An arginine in a surface loop marks the site on this target, a YhcH/YjgK/YiaL family protein from a Thermoplasmata archaeon. The starting nanobody lays its CDR3 loop against that arginine and the neighbouring strands. Every structure and binding outcome here comes from computer prediction, not from measurement.

Target sequence: MIFDEITHFTMYTPLSRSFKDSFEFLMSRDFALEKPQRYEIGSEGIYAIPQEYTPKKKADRSIESHHKYIDIQFMVEGEEYLGYAYKNNLKSCGYDKEHDTEILTGDITLLPFRKNHFAILFPEDAHMPGVKSSGSTKTVKKIVIKVPVGELLKKDEH

Starting nanobody: EVQLVESGGGLVQAGGSLRLSCAASGFGSSYTLMTWYRQAPGKEREWVAAIFFSGKHKYADSVKGRFTISRDNSKNTVYLQMNSLKPEDTAVYYCNVIEYDHSAPLDLYWGQGTQVTVSS

Predicted complex (target, then binder):
């Protein structure tokens, strides 16, 4: 897992063209005004989904991982806890190919996820998003970018 | 909104059988993962079994071969057939459902639970 402030994004753009395109998309607009809709990024199957929701208790959230996509999650407004664990320390409840979602159970560590921070979650990074911080009922605005794993590994040359 | 009703719990002698039901309503997604958990007194909640909308399923090692999960998608109902029950199966059994929503993180919806007591 990579977890950092958005001001440091240039440390991670050299890792792949897909990350460069994703961070340039995040920097290109004011997501405080964006509606929940899918945005296509480039032509290689990268897409973004704006989310707006109220975080819930840990007990009402699920631990998940993805096999086909890398998540770049960016906090536009508000705050939550993001749960993290290394997937191999958890037990799998099964994988849904249609939604690219594995459900897991086990121990998870909660990290404060605040405005202007991002997380990059690889297939090995099990996560529980949307956990409320103590006493808060405020909504969050978050952008989730889906980067195909195959695009991360393809051609970056020269 | 999403409502889950568990039923079929009760008192049974060791070696006996029970069939639990979980009826779900109020969700708008065409896809649901439905799951059984249990919690014995003084213990942590334990995952038992899960079934996808497709009918694919998985069991915890502690119940494999004794429990069978199934679903009736026309009734949005999941069943847990529990055979060869042991005193250590004594717990409150909870169902949950997971609904996919592209605009939010995965939500779990829980029922109130049904008590299963296995006497020796």
């Amino acid at each position: 897992m990579i977890f950092d402030e958005i001001t440091h994004f240039t440390m991670y753009t050299p890792l792949s063209r897909s990350f460069k395109d994703s961070f340039e998309f995040l920097m290109s607009r004011d997501f405080a005004l964006e509606k929940p809709q899918r945005y296509e990024i480039g032509s290689e199957g990268i897409y973004a989904i704006p989310q707006e929701y109220t975080p819930k208790k840990k007990a009402d959230r699920s631990i998940e991982s993805h096999h086909k996509y890398i998540d770049i999650q960016f906090m536009v407004e508000g705050e939550e806890y993001l749960g993290y664990a290394y997937k191999n320390n958890l037990k799998s409840c099964g994988y849904d190919k249609e939604h690219d979602t594995e459900i897991l159970t086990g121990d998870i560590t909660l990290l404060p996820f605040r405005k202007n921070h991002f997380a990059i979650l690889f297939p090995e990074d099990a996560h529980m998003p949307g956990v409320k911080s103590s006493g808060s009922t405020k909504t969050v605005k978050k952008i989730v970018i889906k980067v195909p794993v195959g695009e991360l590994l393809k051609k970056d040359e020269h | 909104e999403v409502q889950l009703v568990e039923s079929g719990g009760g008192l049974v002698q060791a070696g006996g059988s029970l069939r639990l039901s979980c009826a779900a309503s109020g969700f708008g997604s065409s896809y649901t993962l439905m799951t059984w958990y249990r919690q014995a007194p003084g213990k942590e909640r334990e995952w038992v079994a899960a079934i996808f909308f497709s009918g694919k399923h998985k069991y915890a090692d502690s119940v494999k071969g004794r429990f069978t999960i199934s679903r009736d998608n026309s009734k949005n109902t999941v069943y847990l057939q529990m055979n060869s029950l042991k005193p250590e199966d004594t717990a409150v059994y909870y169902c949950n459902v997971i609904e996919y929503d592209h605009s939010a993180p995965l939500d779990l919806y829980w029922g109130q639970g049904t008590q299963v007591t296995v006497s020796s």

Residues are numbered sequentially along each chain, not by an antibody scheme. The arginine is target Arg61, and binder Asp107 forms salt bridges with it and with target Lys56. Each round mutates the parent, meaning the best design so far, and is compared with it.

## Round 1

Problem: What happens when CDR3 changes isoleucine 98 to valine and tyrosine 100 to phenylalanine?

Solution: Predicted binding is essentially unchanged, so the parent stays. The shorter Val98 still rests against target Ile103. Phe100 keeps the tyrosine's contact with target His99 but loses the one with Thr101, which suggests that the hydroxyl adds little.

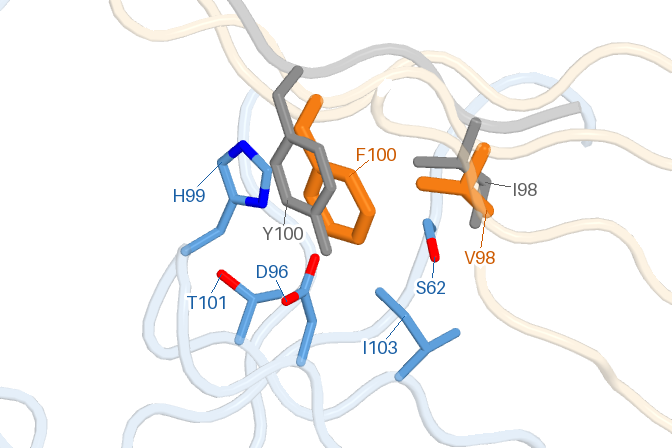
Isoleucine 98 to valine and tyrosine 100 to phenylalanine, with old side chains in gray, new ones in orange, and target residues including His99, Thr101 and Ile103 in blue. In every panel, a dashed line is a polar contact in that particular model; the text goes by what most predictions agree on, which may be fewer bonds.

## Round 2

Problem: How does the design fare with lysine 58 to asparagine in CDR2 and tyrosine 100 to arginine?

Solution: Predicted binding is improved, and this becomes the parent. Arg100 still lies against target His99, and now hydrogen-bonds to Thr101, which the tyrosine only leaned on. Asn58 gives up the lysine's hydrogen bond to the backbone of target Ser92 and its packing against Cys93. The arginine's new bond may help, but the two effects cannot be separated.

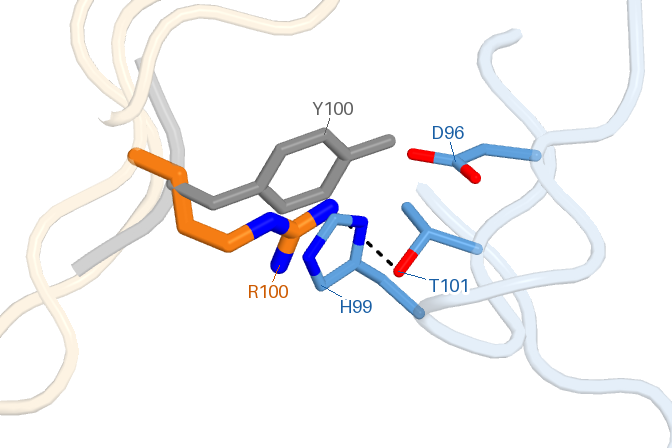
Tyrosine 100 to arginine, beside target Asp96, His99 and Thr101.

## Round 3

Problem: What follows from leucine 33 to phenylalanine in CDR1 and proline 105 to serine in CDR3?

Solution: Predicted binding is much weaker, and both are dropped. Pro105 nestles against target Tyr53, Arg61 and Pro129, whereas serine only grazes Arg61. Phe33 keeps target Ile103 and adds Cys93. Lost packing at 105 is a plausible cause, though the bulkier phenylalanine may share the blame.

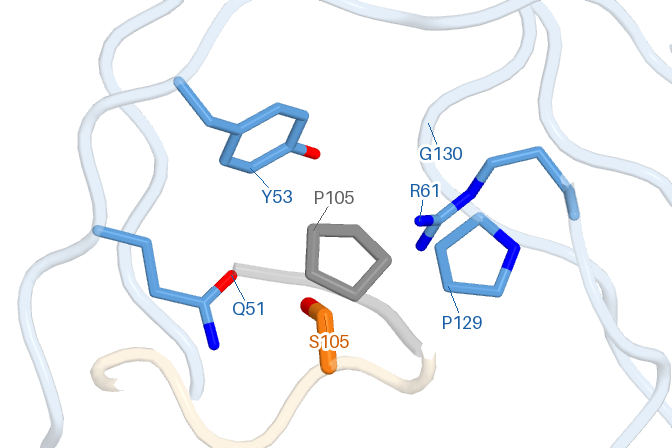
Proline 105 to serine, near target Tyr53, Arg61 and Pro129.

## Round 4

Problem: What about proline 105 to leucine alone?

Solution: Predicted affinity is about the same, and proline stays. Leucine covers target Tyr53, Arg61 and Pro129 too, although proline's backbone hydrogen bond to Arg61 is gone. Covering this patch seems to matter more than having a rigid ring.

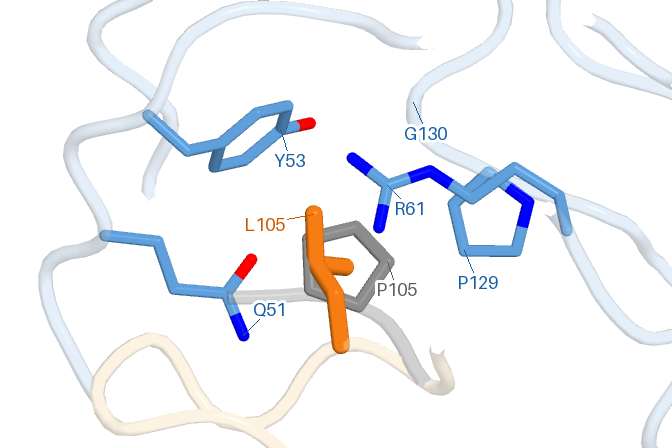
Proline 105 to leucine, with target Tyr53, Arg61 and Pro129.

## Round 5

Problem: Further along CDR3, what does leucine 108 to glutamine do?

Solution: The variant is predicted to bind better and becomes the parent. Glutamine loses leucine's contact with target Ser62 but keeps the backbone pairing with Asp60, and adds hydrogen bonds to the backbones of Ala59 and Arg61. A polar side chain appears to suit this loop's exposed backbone. Elsewhere, binder Arg100 gains a salt bridge to target Glu64, and binder Lys56 bonds to the backbone of target Tyr95.

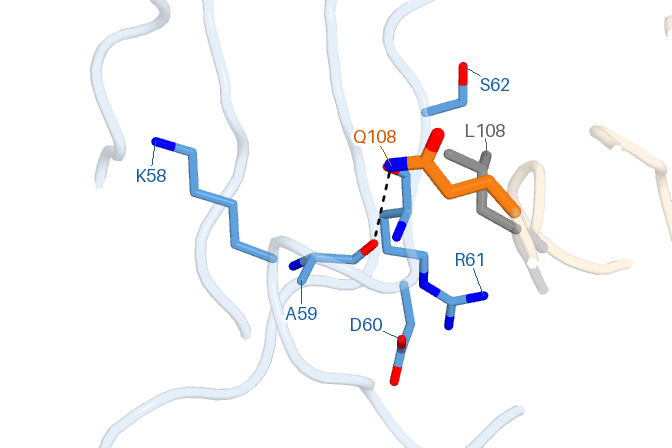
Leucine 108 to glutamine, along target Ala59, Asp60, Arg61 and Ser62.

## Round 6

Problem: In the binder's CDR2, what is the effect of lysine 56 to tryptophan?

Solution: Predicted affinity is far lower, so lysine stays. Tryptophan settles against target Cys93 and Gly94 but loses the hydrogen bond to the Tyr95 backbone. Packing a large ring here seems a poor substitute for a flexible side chain that reaches the strand's backbone.

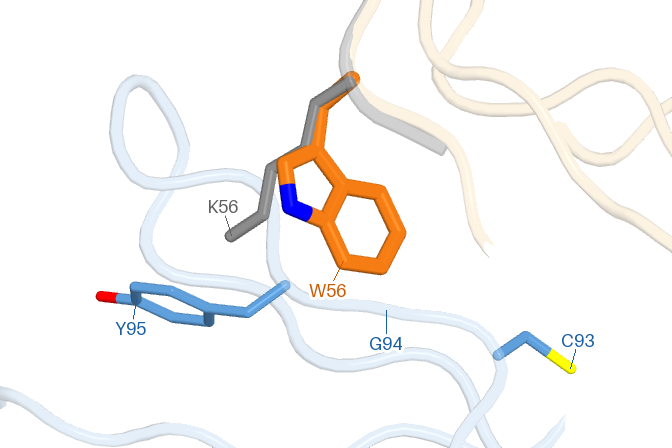
Binder lysine 56 to tryptophan, beside target Cys93, Gly94 and Tyr95.

## Round 7

Problem: What results from combining leucine 33 to arginine, proline 105 to glutamate and aspartate 107 to glutamate?

Solution: Predicted binding is sharply reduced, and the parent is kept. The variant has no reliable placement on the target, so its contacts cannot be read. Charges replace nonpolar side chains that faced target Ile103 and Tyr53, and the acid that paired with target Lys56 and Arg61 grows longer. Any of these could be responsible.

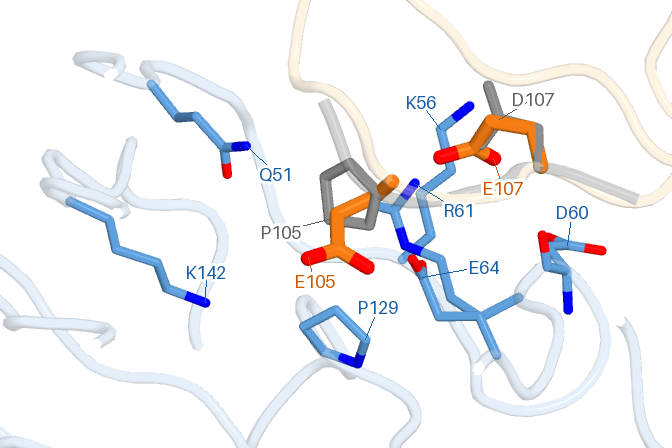
Proline 105 to glutamate and aspartate 107 to glutamate, overlaid on the parent's pose near target Lys56, Arg61 and Pro129.

## Round 8

Problem: How do binder lysine 56 to glutamine and proline 105 to leucine behave together?

Solution: Predicted binding is roughly unchanged, and neither is carried forward. Each replacement does its predecessor's job: Gln56 bonds to the backbone of target Tyr95, and Leu105 covers target Tyr53, Arg61 and Pro129. A new salt bridge from binder Asp101 to target Arg61 brings no evident gain.

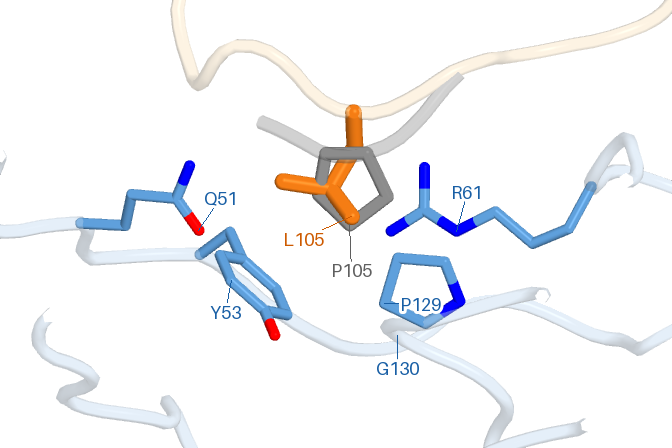
Proline 105 to leucine, among target Gln51, Tyr53, Arg61 and Pro129.

## Round 9

Problem: What comes of binder lysine 56 to tyrosine with leucine 106 to phenylalanine in CDR3?

Solution: This variant is predicted to bind far worse and is set aside. Tyr56 leans on target Gly94 and, like tryptophan, loses the bond to Tyr95. Leu106 sits on target Ser62 and Glu64, while phenylalanine leaves Ser62 and reaches Thr101 and Ile103. Binder Arg100 loses its links to target Glu64 and Thr101, perhaps crowded out by that ring. Either mutation could account for the drop.

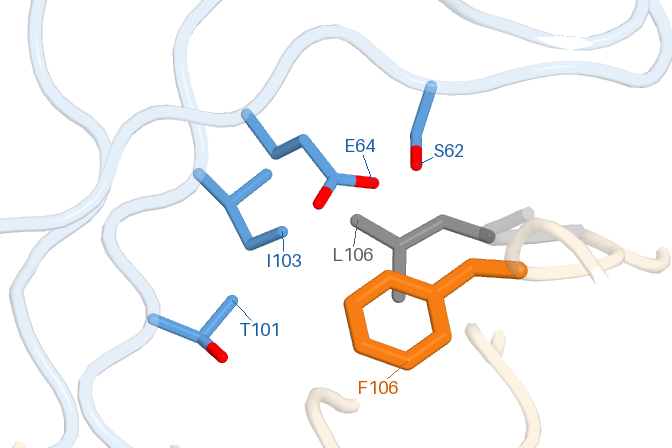
Leucine 106 to phenylalanine, with target Ser62, Glu64, Thr101 and Ile103.

## Round 10

Problem: Within CDR3, what happens with alanine 104 to tryptophan and glutamine 108 to tyrosine?

Solution: Predicted affinity is much lower, so the parent stands. In the parent, Ala104 only brushes target Gln51 and Tyr53, and Gln108 bonds along the Arg61 loop. The rings may be too bulky, but the variant's position is too uncertain to tell.

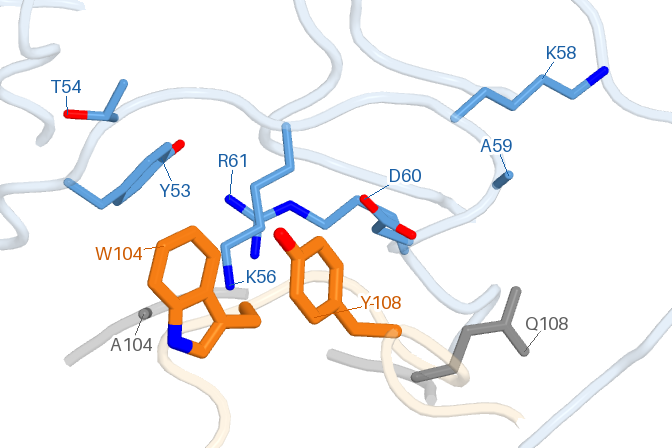
Glutamine 108 to tyrosine and alanine 104 to tryptophan, superimposed on the parent's pose by target Tyr53, Ala59, Asp60 and Arg61.

## Round 11

Problem: What does binder lysine 56 to glutamine do by itself?

Solution: Predicted binding holds about level, and lysine is retained. The neutral amide preserves the hydrogen bond to the backbone of target Tyr95. Set beside the aromatic variants, this suggests that the bond matters and the positive charge is dispensable.

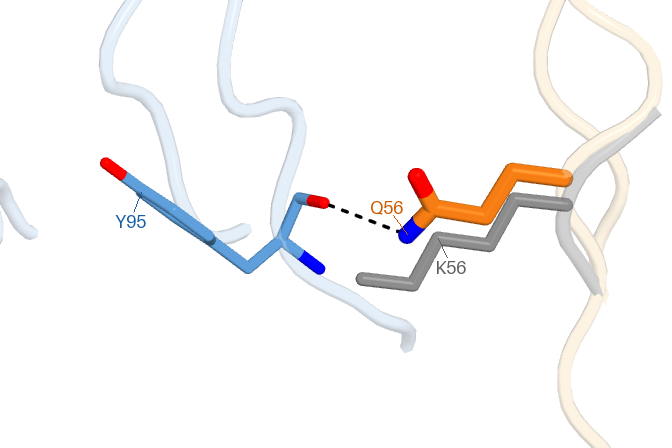
Binder lysine 56 to glutamine, next to target Tyr95.

## Round 12

Problem: How does CDR3 respond to serine 103 to alanine?

Solution: There is no appreciable change in predicted affinity, and serine stays. Ser103 only skims target Ile49 and Gln51, while Ala103 hydrogen-bonds to Gln51 through its backbone. The hydroxyl appears to contribute little.

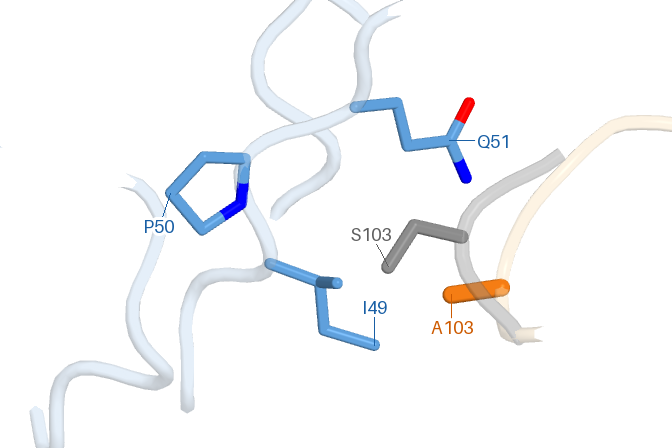
Serine 103 to alanine, near target Ile49, Pro50 and Gln51.

## Round 13

Problem: What is the outcome of serine 103 to aspartate, alanine 104 to arginine and aspartate 107 to proline?

Solution: Predicted binding is greatly reduced, and all are discarded. Asp103 hardly meets target Gln51, and Arg104 gains packing against Tyr53. Pro107, being uncharged, cannot keep the salt bridges to target Lys56 and Arg61. Binder Arg100 also swaps target Glu64 and Thr101 for Asp96 and His99. The lost bridges at 107 are a likely cause, though not an isolated one.

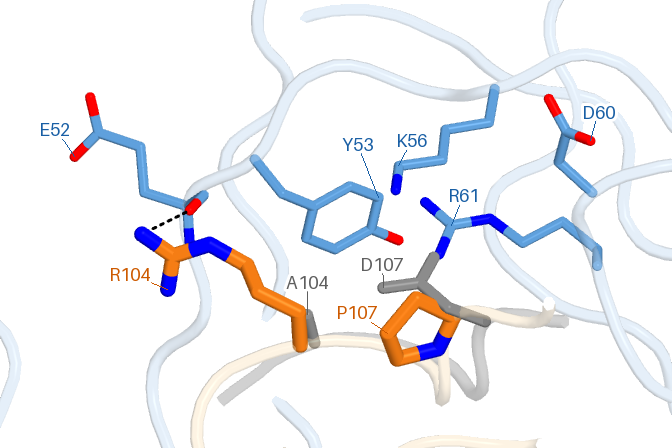
Aspartate 107 to proline and alanine 104 to arginine, with target Tyr53, Lys56 and Arg61.

## Round 14

Problem: What about alanine 104 to proline alone?

Solution: Predicted binding is far weaker, so alanine remains. Proline packs against target Gln51, which alanine only brushed, but binder Arg100 loses target Glu64 and binder Leu106 loses target Ser62. Proline restricts the backbone, so it may bend CDR3 into a less suitable shape.

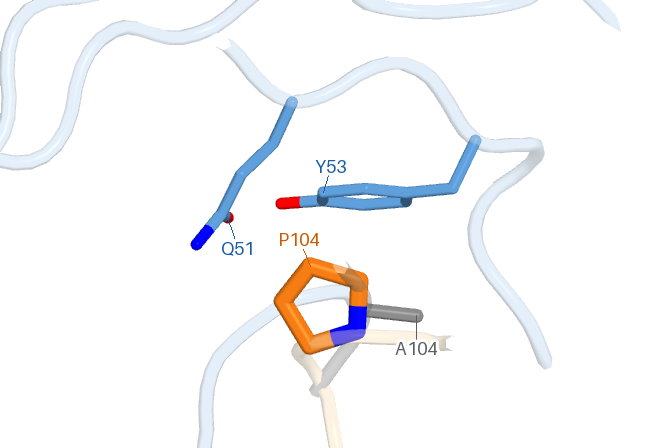
Alanine 104 to proline, beside target Gln51 and Tyr53.

## Round 15

Problem: What follows from arginine 100 to lysine?

Solution: Predicted affinity is lower, and arginine is kept. Lysine still hydrogen-bonds to target Thr101 and gains packing and a hydrogen bond with His99, but the salt bridge to Glu64 disappears. Arginine's longer reach and broad charged tip probably let it hold Glu64 and Thr101 at once.

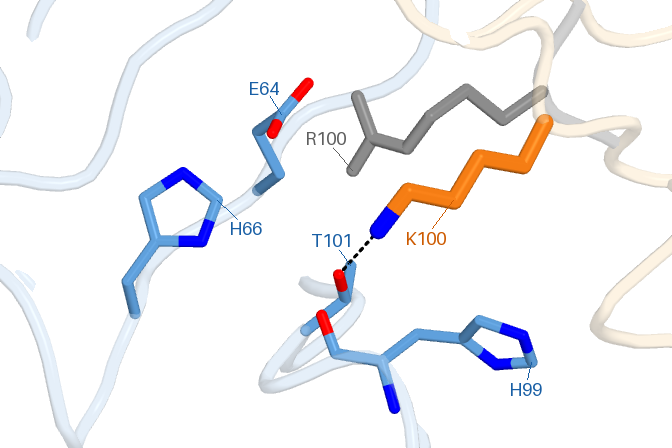
Arginine 100 to lysine, among target Glu64, His66, His99 and Thr101.

## Round 16

Problem: How do alanine 50 to isoleucine and asparagine 58 to methionine, both in CDR2, fare with proline 105 to glycine?

Solution: The combination is predicted to bind much worse and is dropped. Ile50 keeps target Cys93 and adds Ile103, and Met58 packs against Cys93, which asparagine only grazed. Gly105 has no side chain and leaves target Tyr53. As with serine, uncovering that patch may be costly, but the CDR2 mutations could also contribute.

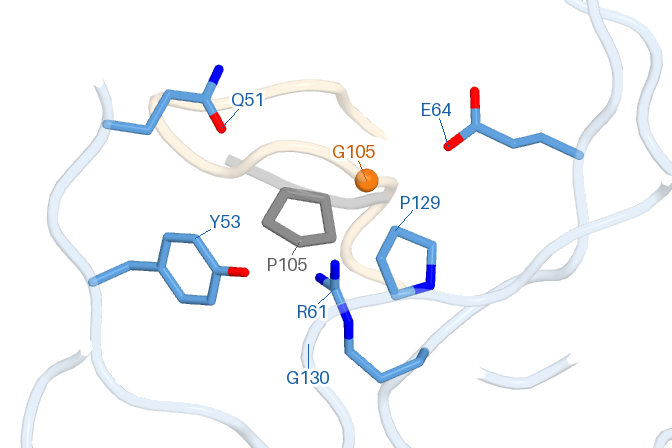
Proline 105 to glycine, near target Tyr53, Arg61 and Pro129.

## Round 17

Problem: What happens with leucine 33 to valine, proline 105 to asparagine and glutamine 108 to serine?

Solution: Predicted binding is stronger, and this becomes the parent. Val33 nearly withdraws from target Ile103. Asn105 lets go of Pro129 but still covers Tyr53 and Arg61. Ser108 loses glutamine's bonds to Ala59 and Arg61 while keeping the backbone pairing with Asp60. Binder Tyr31 gains contact with target Asp96, but that also appears in round 11 without benefit, so the contacts leave the improvement unexplained.

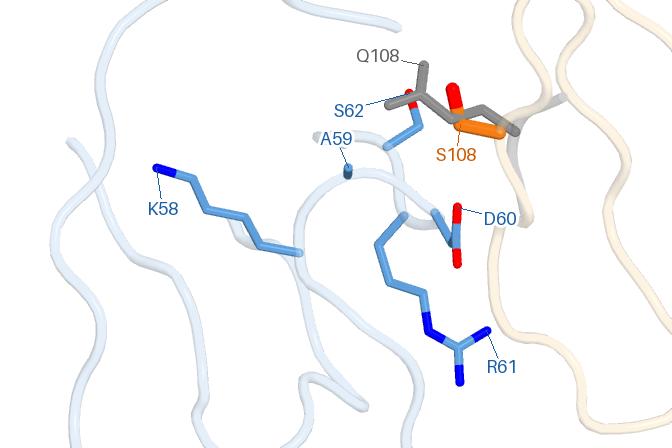
Glutamine 108 to serine, along target Ala59, Asp60 and Arg61.

## Round 18

Problem: What results from asparagine 105 to threonine, leucine 106 to glutamine and serine 108 to glycine?

Solution: Predicted binding is severely reduced, and the parent stays. No dependable arrangement of the complex emerges. In the parent, these positions cover target Tyr53 and the stretch from Asp60 to Ser62, along with Glu64. Losing leucine's nonpolar surface or loosening the loop with glycine might undo that fit, but no single mutation can be blamed.

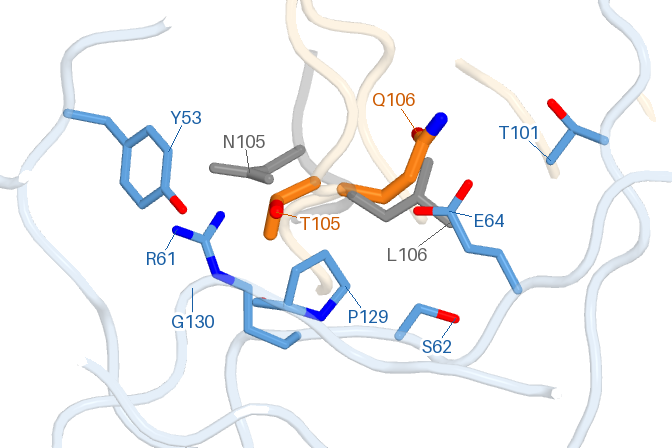
Leucine 106 to glutamine and asparagine 105 to threonine, placed on the parent's pose by target Tyr53, Arg61, Ser62 and Glu64.

## What the target wants

The best design is that of round 17, which carries Val33, Asn58, Arg100, Asn105 and Ser108. It is predicted to bind far better than the starting nanobody, and its interface is modelled with confidence.

Final sequence: EVQLVESGGGLVQAGGSLRLSCAASGFGSSYTVMTWYRQAPGKEREWVAAIFFSGKHNYADSVKGRFTISRDNSKNTVYLQMNSLKPEDTAVYYCNVIERDHSANLDSYWGQGTQVTVSS

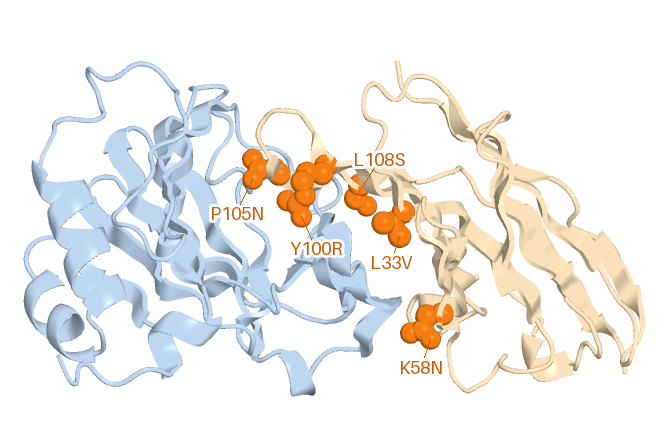
The whole final complex, with the target in pale blue, the binder in pale orange and side chains that differ from the start as orange spheres.

The predictions favor a CDR3 held by charge pairs: binder Arg100 with target Glu64, and binder Asp107 with target Lys56 and Arg61. Between them, position 105 does well with a side chain that covers target Tyr53 and Arg61, whether proline, leucine or asparagine, and Leu106 rests on target Ser62 and Glu64. At 108 they favor a polar residue, glutamine or serine, with its backbone paired to target Asp60.

Outside CDR3, they favor lysine or glutamine at binder position 56, bonding to the backbone of target Tyr95. Binder Trp47 and Phe52, never varied here, provide aromatic packing along the target strand from Lys91 to Asp96.

The predictions disfavor tryptophan at binder position 56, proline at 104 and, less strongly, lysine at 100. On the weaker evidence of combined mutations, also avoid tyrosine at 56, large rings at 33, 104, 106 or 108, serine or glycine at 105, and removing the acid at 107.